# Reshaping a nanobody against the ribosomal silencing factor RsfS

The target is RsfS from an unclassified Sulfurovum, possibly a single domain of the protein: METKLELIKKILDEKKAEDIESVDLSNIDYIAQKVVIASSLGGKHTDALYIHLKEALREHGEKFVATDETEDWIVADLGDIMIHIMTPQYRKIYTIEKFLEELKQSKREFI

The starting binder is a nanobody of 113 residues: QVQLQESGGGLVQPGGSLRLSCAASGTTYPMILVGWYRQAPGKERELVASIPTELLIFYAESVEGRFTISRDNVKNTLYLQMNSLKPEDTAMYYCRDYANESWGQGTQVTVSS

Predicted complex (target, then binder):
């Protein structure tokens, strides 16, 4: 059975997103459990990826609970999964994967 | 070369409030991946709050419900509103910009009874 995470990554890949990565934050209790990060080809493609993803998820009974939309960076929250769609320039400048990995490491030692 | 400057620290009584600011210069990009850390004497620097996006906000358990992190993208300034301050909050407070791997020089917060 296809998970919600697998569906999201499949849609992004089908619509030509690049460098699709996911980060598992399930050991960190108060943030979305999973984060997906994908690169668009540019600002129009960023918006197109978001629209396609929103429509496909709606067809599977899922709705975004919140979004933060800019031309170069869209963040969409499903509650348990947070999706980042970024232009390559913004992804290079704002290294969200590195930040999330540092956060995981700091919380790992809390146990 | 990005430079960060904290301000707003000071001496305050328990139960009081302070608002810290962190202004960035030397960049044309907004500070997005940002947070506040603190270090008490003899202790390791610890994460207090971060706001990598408006939808992903983290607070340390010890400050949750009392501190509020926010950002003004027009002024390129990061804020930390600190309410219901306790002596345990006494520390040097630093802002960090993860994208530029930058730290500020710090602002002292002292909460004394």
């Amino acid at each position: 059975m296809e998970t919600k995470l697998e569906l999201i990554k499949k849609i992004l890949d089908e619509k030509k997103a690049e460098d699709i990565e996911s980060v598992d934050l399930s050991n960190i209790d108060y943030i979305a459990q999973k984060v997906v990060i994908a690169s668009s080809l540019g600002g129009k493609h960023t918006d197109a990826l978001y629209i396609h993803l929103k429509e496909a998820l709606r067809e599977h009974g899922e709705k975004f609970v919140a979004t933060d939309e800019t031309e170069d960076w869209i963040v969409a929250d499903l509650g348990d999964i947070m999706i980042h769609i970024m232009t390559p320039q913004y992804r290079k400048i704002y290294t969200i994967e590195k930040f999330l990995e540092e956060l995981k490491q700091s919380k790992r030692e809390f146990i | 070369q990005v430079q960060l400057q904290e301000s707003g620290g000071g001496l305050v009584q328990p139960g009081g409030s302070l608002r810290l600011s962190c202004a960035a210069s030397g960049t044309t990009y907004p500070m997005i991946l940002v947070g506040w850390y603190r270090q008490a004497p003899g202790k390791e620097r610890e994460l207090v709050a971060s706001i990598p996006t408006e939808l992903l906000i983290f607070y340390a358990e010890s400050v949750e419900g009392r501190f509020t992190i926010s950002r003004d993208n027009v002024k390129n300034t990061l804020y930390l509103q600190m309410n219901s301050l306790k002596p345990e909050d006494t520390a040097m407070y630093y802002c960090r910009d993860y994208a530029n791997e930058s730290w500020g020089q710090g602002t002292q917060v002292t909460v004394s009874s």

Residues are numbered sequentially along each chain, so the nanobody's numbers follow no antibody scheme. Every structure and binding outcome here is a computer prediction, and none has been measured.

The site on RsfS spans helices, strands and loops. The helices offer hydrophobic Ile93, Ile96 and Phe99 alongside polar Lys98, Glu102 and Ser106. The strands carry Trp73, Val75 and the acidic Asp68, while the loops add Tyr30, Ile31, Tyr94 and Lys107.

Each variant is built from and compared with the best design so far, called the reference. At first this is the starting nanobody, which cannot be placed on the target with confidence.

## Ala99→Met

Owing to Ala99→Met, the modelled complex weakens. The swap puts a long, flexible side chain in place of a methyl group in CDR3, the nanobody's third binding loop. Neither version docks reliably, so contacts cannot explain the loss, and alanine stays.

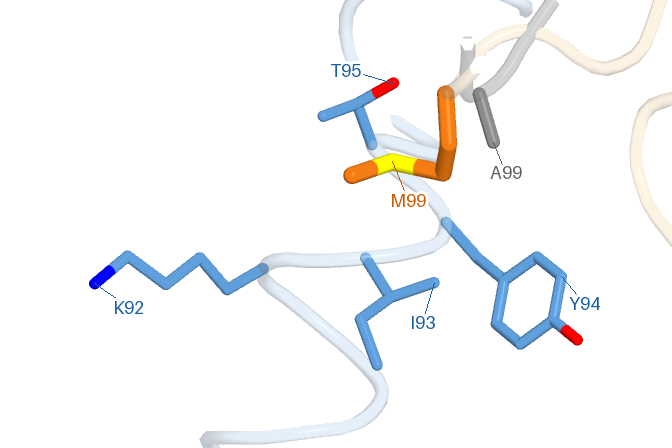
Ala99→Met with target Lys92, Ile93, Tyr94 and Thr95, showing the old side chain in gray, the new one in orange and target residues in blue. The close-ups each come from a single predicted structure, whose polar contacts are dashed; a bond that most other predictions lack is treated as absent in the text.

## Ile32→Trp and Leu55→Phe

Predicted binding after Ile32→Trp and Leu55→Phe is worse than that of the reference. Larger aromatic rings replace aliphatic side chains in CDR1 and CDR2, respectively. The nanobody still has no settled position, and both swaps are dropped.

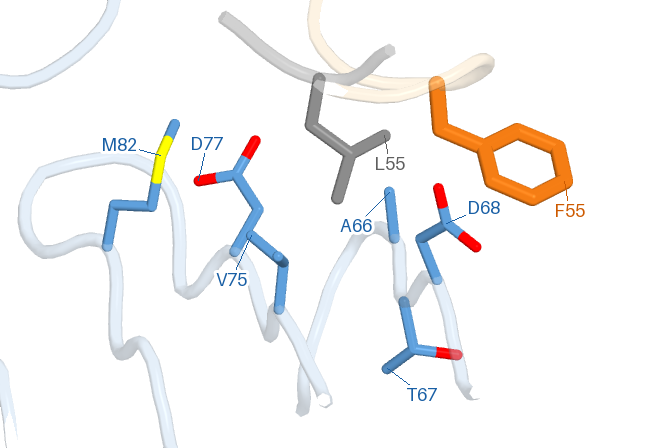
Leu55→Phe with target Ala66, Thr67, Asp68 and Val75.

## Tyr98→Arg

If the nanobody acquires Tyr98→Arg, the complex is expected to be less stable. CDR3 trades an aromatic ring for a flexible, positively charged side chain. Without a trustworthy pose, it is unclear whether the lost ring or the added charge matters. Tyrosine stays.

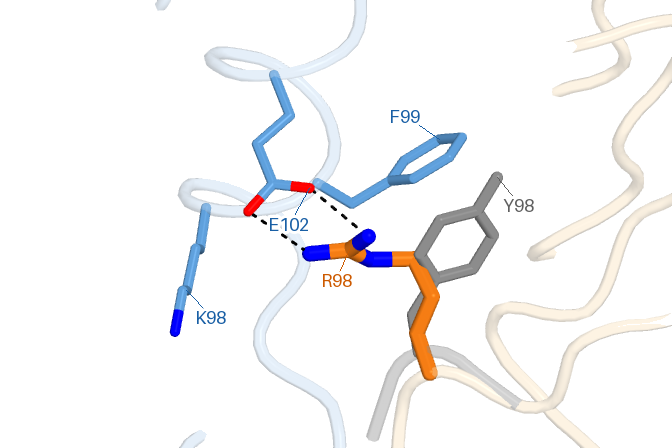
Tyr98→Arg with target Lys98, Phe99 and Glu102.

## Ala99→Leu

The Ala99→Leu swap compromises predicted affinity. Like methionine, leucine adds hydrophobic bulk to this CDR3 position without giving the nanobody a definite place to sit. The starting design remains the reference.

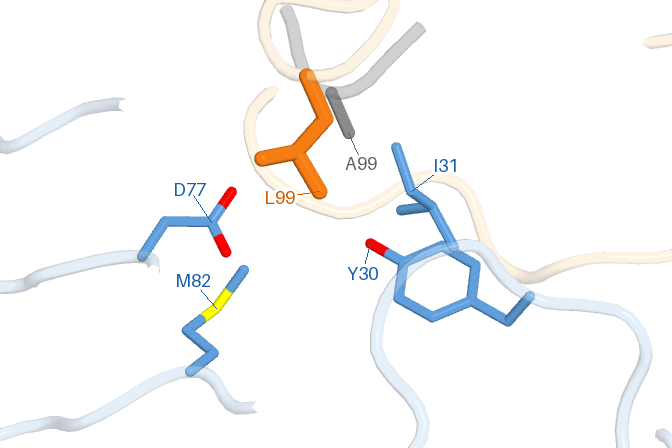
Ala99→Leu with target Tyr30, Ile31, Asp77 and Met82.

## Thr53→Leu, Leu55→Tyr, Tyr59→His and Tyr98→Asp

With Thr53→Leu, Leu55→Tyr, Tyr59→His and Tyr98→Asp, the complex is predicted to weaken. The first three reshape CDR2, and the last puts an acid into CDR3. Docking is uncertain before and after, so no particular contact can be blamed. None of the swaps is kept.

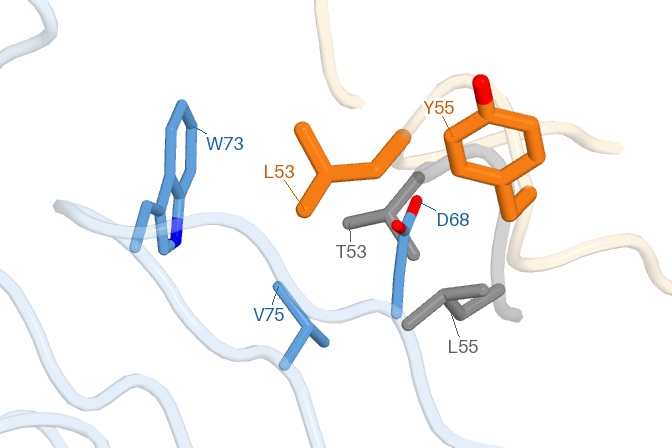
Leu55→Tyr and Thr53→Leu with target Asp68, Trp73 and Val75.

## Tyr29→Leu, Glu54→Asn, Arg96→Lys and Tyr98→Asn

After Tyr29→Leu, Glu54→Asn, Arg96→Lys and Tyr98→Asn, computed binding falls below that of the reference. CDR1 and CDR3 each lose a ring, CDR2 loses a negative charge, and CDR3 exchanges one basic residue for another. The pose remains too doubtful to interpret, and the set is discarded.

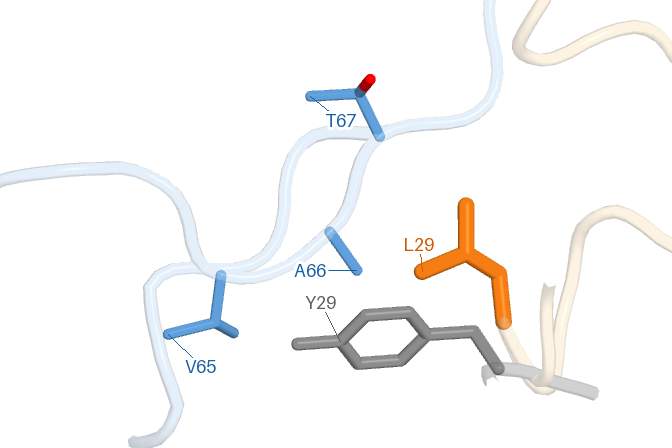
Tyr29→Leu with target Val65, Ala66 and Thr67.

## Glu54→Lys and Leu56→Ala

Once the nanobody acquires Glu54→Lys and Leu56→Ala, the complex is predicted to be more stable. It also takes on a credible pose. In CDR2, Lys54 forms a salt bridge with target Asp68 and rests against target Trp73 and Val75, while Ala56 just grazes target Ile31.

Removing an acid near target Asp68 plausibly relieves repulsion, and a smaller residue at binder position 56 may let the loop settle closer. Because the swaps arrive together, neither can take the credit alone. Both enter the new reference.

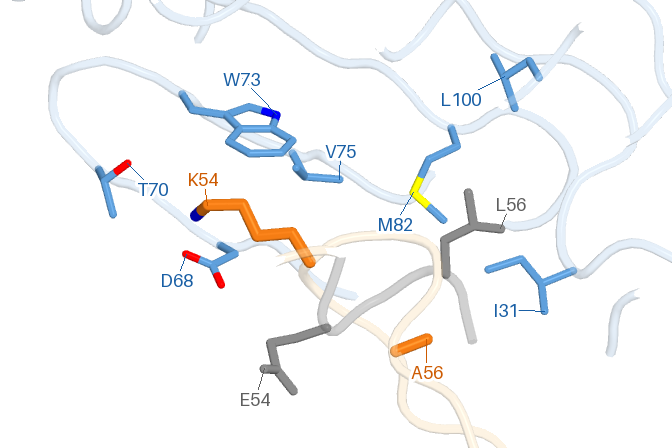
Glu54→Lys and Leu56→Ala with target Ile31, Asp68, Trp73 and Val75.

## Phe58→Asp

The Phe58→Asp swap greatly boosts predicted affinity. The old CDR2 phenylalanine leans on Ile111, at the very end of the target chain. The aspartate instead sits against target Tyr30 and Ile31 and makes a salt bridge with target Lys107.

The nanobody shifts as well. Its Leu33 now meets target Tyr94 and Thr95, and its framework Tyr37 hydrogen-bonds to target Ser106. A likely reading is that a well-placed charge pair locates the binder better than a greasy contact with a chain end. This variant becomes the reference.

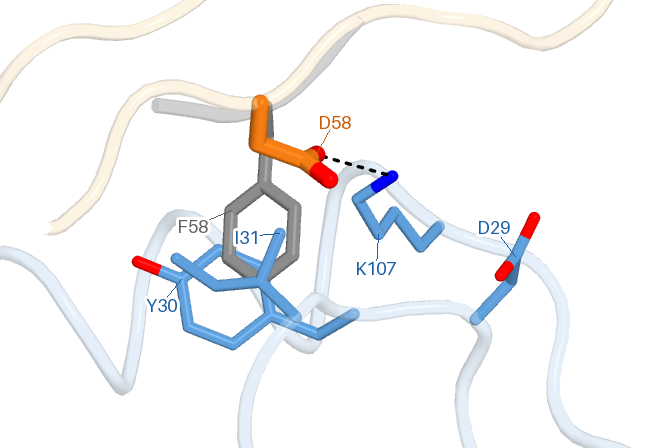
Phe58→Asp with target Asp29, Tyr30, Ile31 and Lys107.

## Leu33→Tyr, Pro52→Ala, Ile57→Leu and Tyr98→Ile

Owing to Leu33→Tyr, Pro52→Ala, Ile57→Leu and Tyr98→Ile, the modelled complex weakens sharply. In the reference, binder Leu33 in CDR1 nestles against target Tyr94, Thr95 and Ile96. Binder Pro52 and Tyr98 both touch target Phe99, with the tyrosine also reaching target Glu102, while binder Ile57 only brushes target Ile31.

The variant no longer docks convincingly. Crowding by a ring at position 33, or loss of the ring at 98, could upset this hydrophobic patch, but the effects cannot be separated. The reference stands.

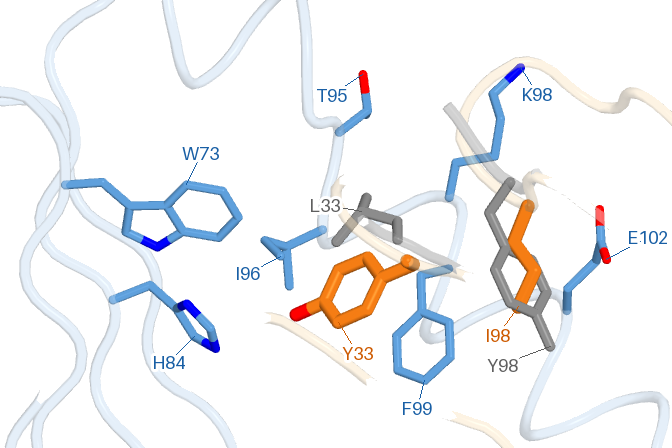
Leu33→Tyr and Tyr98→Ile with target Trp73, Ile96, Phe99 and Glu102.

## Pro30→Ile, Ser50→Val, Pro52→Thr and Tyr59→Phe

Predicted binding after Pro30→Ile, Ser50→Val, Pro52→Thr and Tyr59→Phe is far worse than that of the reference. In CDR1, Pro30 makes a backbone hydrogen bond to target Tyr94, whereas Ile30 finds no lasting partner. In CDR2, position 50 stays against target Phe99, but position 52 leaves that ring to hydrogen-bond with target Asp68. Binder Phe59 gains a backbone hydrogen bond to target Lys107, which the tyrosine only skims.

The pose moves, bringing binder Ile32 onto target Tyr90 and letting binder Thr53 bond with target Asp68. Meanwhile, binder Tyr29 loses target Ile93, and binder Leu33 loses target Thr95 and Ile96. The new hydrogen bonds apparently do not make up for the disturbed CDR1 packing. Nothing is carried forward.

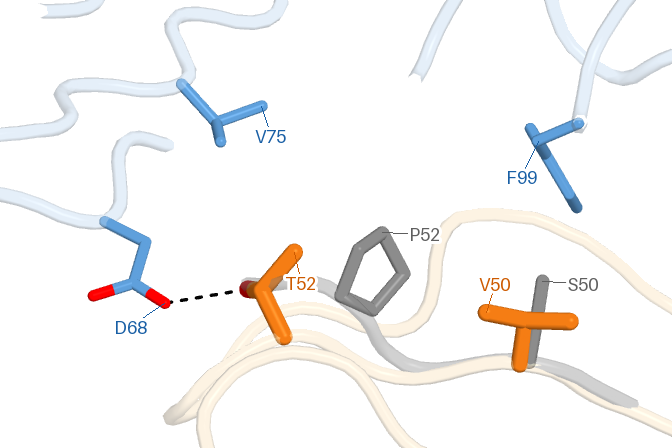
Pro52→Thr and Ser50→Val with target Asp68, Val75 and Phe99.

## Pro52→Ala and Ala99→Val

Given Pro52→Ala and Ala99→Val, the complex is expected to be about as stable as before. Both positions stay small and nonpolar and keep their target partners, Phe99 for position 52 and Tyr94 for position 99.

Binder Leu33 exchanges target Thr95 for Phe99, and framework Tyr37 and Leu47 settle against target Ser106 and Lys107, respectively. These adjustments bring no clear benefit, so the reference is unchanged.

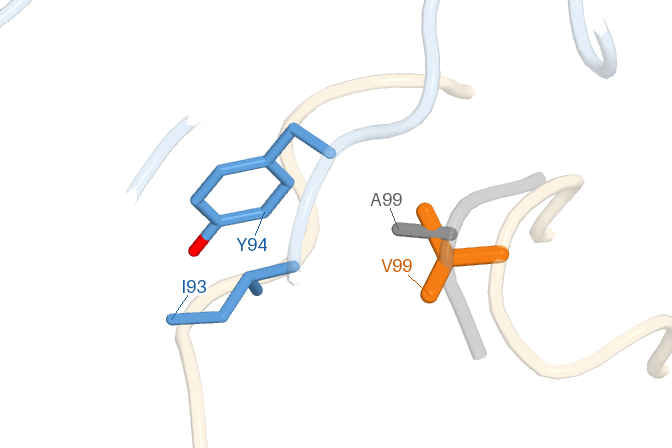
Ala99→Val with target Ile93 and Tyr94.

## Ile32→Leu, Val34→Ala, Pro52→Ala and Ala99→Val

Together, Ile32→Leu, Val34→Ala, Pro52→Ala and Ala99→Val raise predicted affinity. In CDR1, Leu32 lies against target Trp73 and Tyr94 just as isoleucine does, and position 34 has no persistent target contact in either form. Binder Ala52 and Val99 keep target Phe99 and Tyr94, respectively.

Binder Leu33 again trades target Thr95 for Phe99, and binder Leu47 meets target Lys107. This time, binder Thr53 also hydrogen-bonds to target Asp68. Since the swaps at 52 and 99 are about neutral as a pair, one or both CDR1 swaps seem to tip the balance, perhaps by adjusting how the loops sit. All four pass into the new reference.

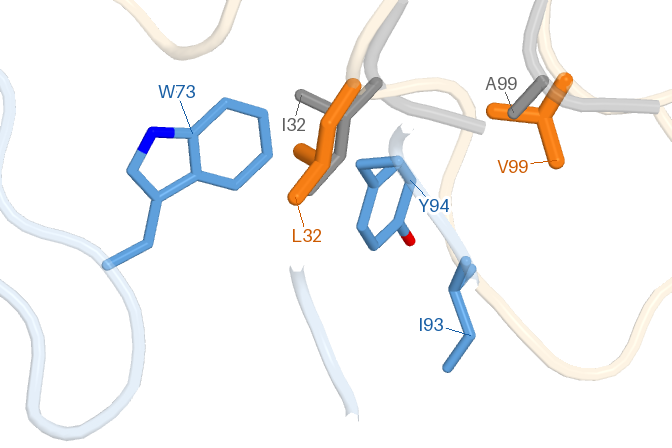
Ile32→Leu and Ala99→Val with target Trp73, Ile93 and Tyr94.

## Ala56→Tyr

As a result of Ala56→Tyr, the predicted complex weakens severely. The CDR2 alanine lightly touches target Tyr30, Ile31 and Met82, while tyrosine presses against target Ile31, Val75, Met82 and His84.

That fuller contact comes with losses nearby: binder Ser50 leaves target Phe99, and binder Thr53 loses its hydrogen bond to target Asp68. The ring may act as a wedge, displacing the rest of CDR2. Alanine stays.

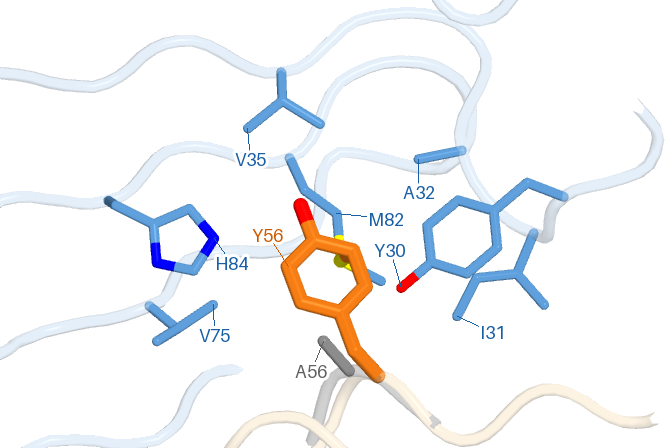
Ala56→Tyr with target Tyr30, Ile31, Val75, Met82 and His84.

## Ala52→Ser and Thr53→Leu

Computed binding after Ala52→Ser and Thr53→Leu is much poorer than that of the reference. Binder Ala52 rests on target Phe99, but the more polar serine only grazes that ring and target Trp73 and His84. Binder Leu53 keeps threonine's contacts with target Trp73 and Val75 and also lies against target Asp68 and Thr70, but its side chain cannot hydrogen-bond to the aspartate.

Elsewhere, binder Tyr37 switches its hydrogen bond from target Ser106 to Glu102, and binder Leu47 moves from target Ser106 to Leu103. Binder Leu55 gains a backbone bond to target Asp68, while binder Leu33 loses target Trp73. The polarity may simply be reversed from what suits this surface, with a hydroxyl facing rings and a hydrocarbon facing an acid. Neither swap is kept.

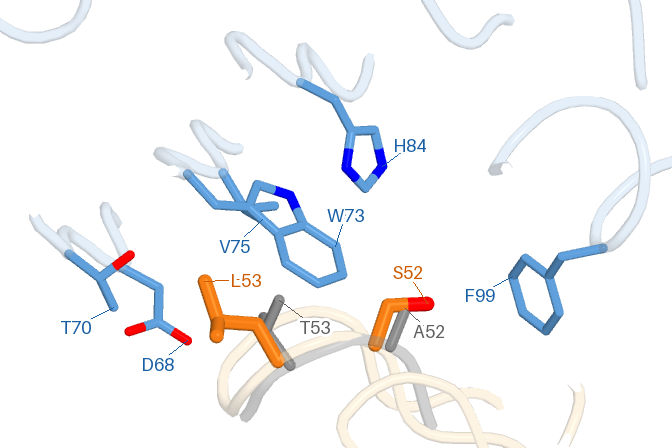
Thr53→Leu and Ala52→Ser with target Asp68, Trp73, Val75 and Phe99.

## Lys54→Asn

If the nanobody takes on Lys54→Asn, the modelled complex is about as stable as before. In the current reference, this CDR2 lysine holds target Asp68 through a backbone hydrogen bond, and its earlier salt bridge is absent. Asparagine makes the same bond, which suggests that the positive charge is dispensable here. The reference keeps lysine.

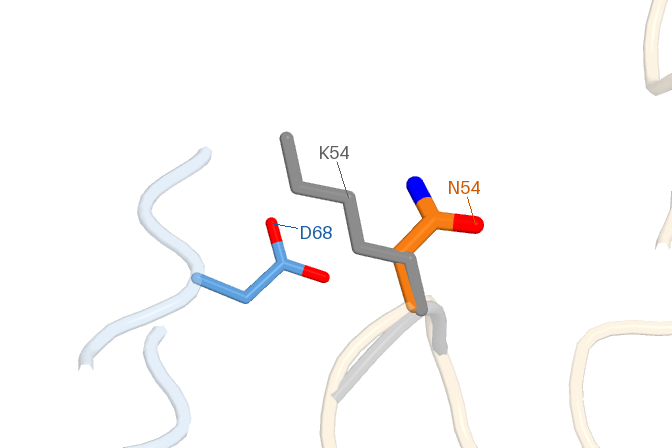
Lys54→Asn with target Asp68.

## Leu32→Ile, Leu33→Phe, Thr53→Ser and Asp58→Tyr

The combination of Leu32→Ile, Leu33→Phe, Thr53→Ser and Asp58→Tyr badly compromises predicted affinity. In the reference, the CDR1 leucines between them cover target Trp73, Tyr94, Ile96 and Phe99, and binder Thr53 bonds to target Asp68. Binder Asp58 pairs with target Lys107 and hydrogen-bonds to the backbone of target Ile31.

The variant has no dependable pose. Losing the aspartate is a plausible cause, given how phenylalanine fares at that position, though a ring at 33 or the subtler swaps may contribute. The set is dropped.

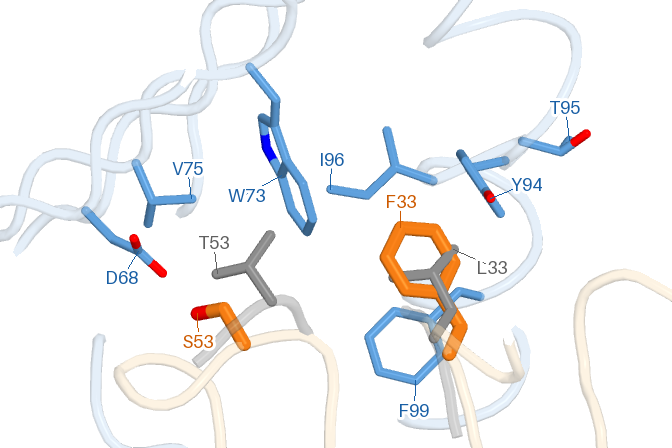
Leu33→Phe and Thr53→Ser with target Asp68, Trp73, Tyr94, Ile96 and Phe99.

## The resulting nanobody

The best design overall combines Ile32→Leu, Val34→Ala, Pro52→Ala and Ala99→Val with the earlier Glu54→Lys, Leu56→Ala and Phe58→Asp. It is predicted to bind far better than the starting nanobody, and its interface is modelled with confidence.

Its sequence is: QVQLQESGGGLVQPGGSLRLSCAASGTTYPMLLAGWYRQAPGKERELVASIATKLAIDYAESVEGRFTISRDNVKNTLYLQMNSLKPEDTAMYYCRDYVNESWGQGTQVTVSS

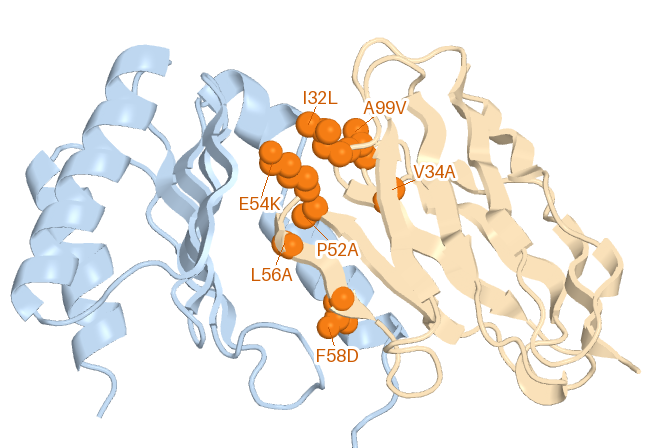
The whole final complex, with the target in pale blue, the binder in pale orange and side chains that differ from the start as orange spheres.

## What RsfS wants from a binder

The predictions most clearly favor aspartate at binder position 58, where it can pair with target Lys107 and accept a hydrogen bond from the backbone of target Ile31. It is the only swap to give a large predicted gain on its own.

They also favor aliphatic side chains of modest size against the target's aromatic Trp73, Tyr94 and Phe99. Binder Leu32 and Leu33 cover this patch, with small nonpolar residues at 52 and 99 and Tyr98 alongside. Facing target Asp68, the preferred design has threonine at 53, which offers both a hydroxyl and a packing surface. Lysine and asparagine serve about equally at 54, and position 56 does best kept small.

Around this core, binder Tyr29 and Pro30 hold target Ile93 and Tyr94, binder Leu55 lies along the target's strands, and framework Tyr37 and Leu47 meet target Ser106. Binder Arg96 and Glu101 form salt bridges with target Glu102 and Lys98, respectively. None of these supporting positions is tested alone.

The predictions argue against a bulky ring at binder position 56 or 58, and against replacing Tyr98. More tentatively, because the evidence comes from combined swaps, they disfavor rings at 33, polar residues at 52, leucine at 53 and an acid at 54. On this surface, a new contact appears to be worth little if it pulls neighboring residues away from their partners.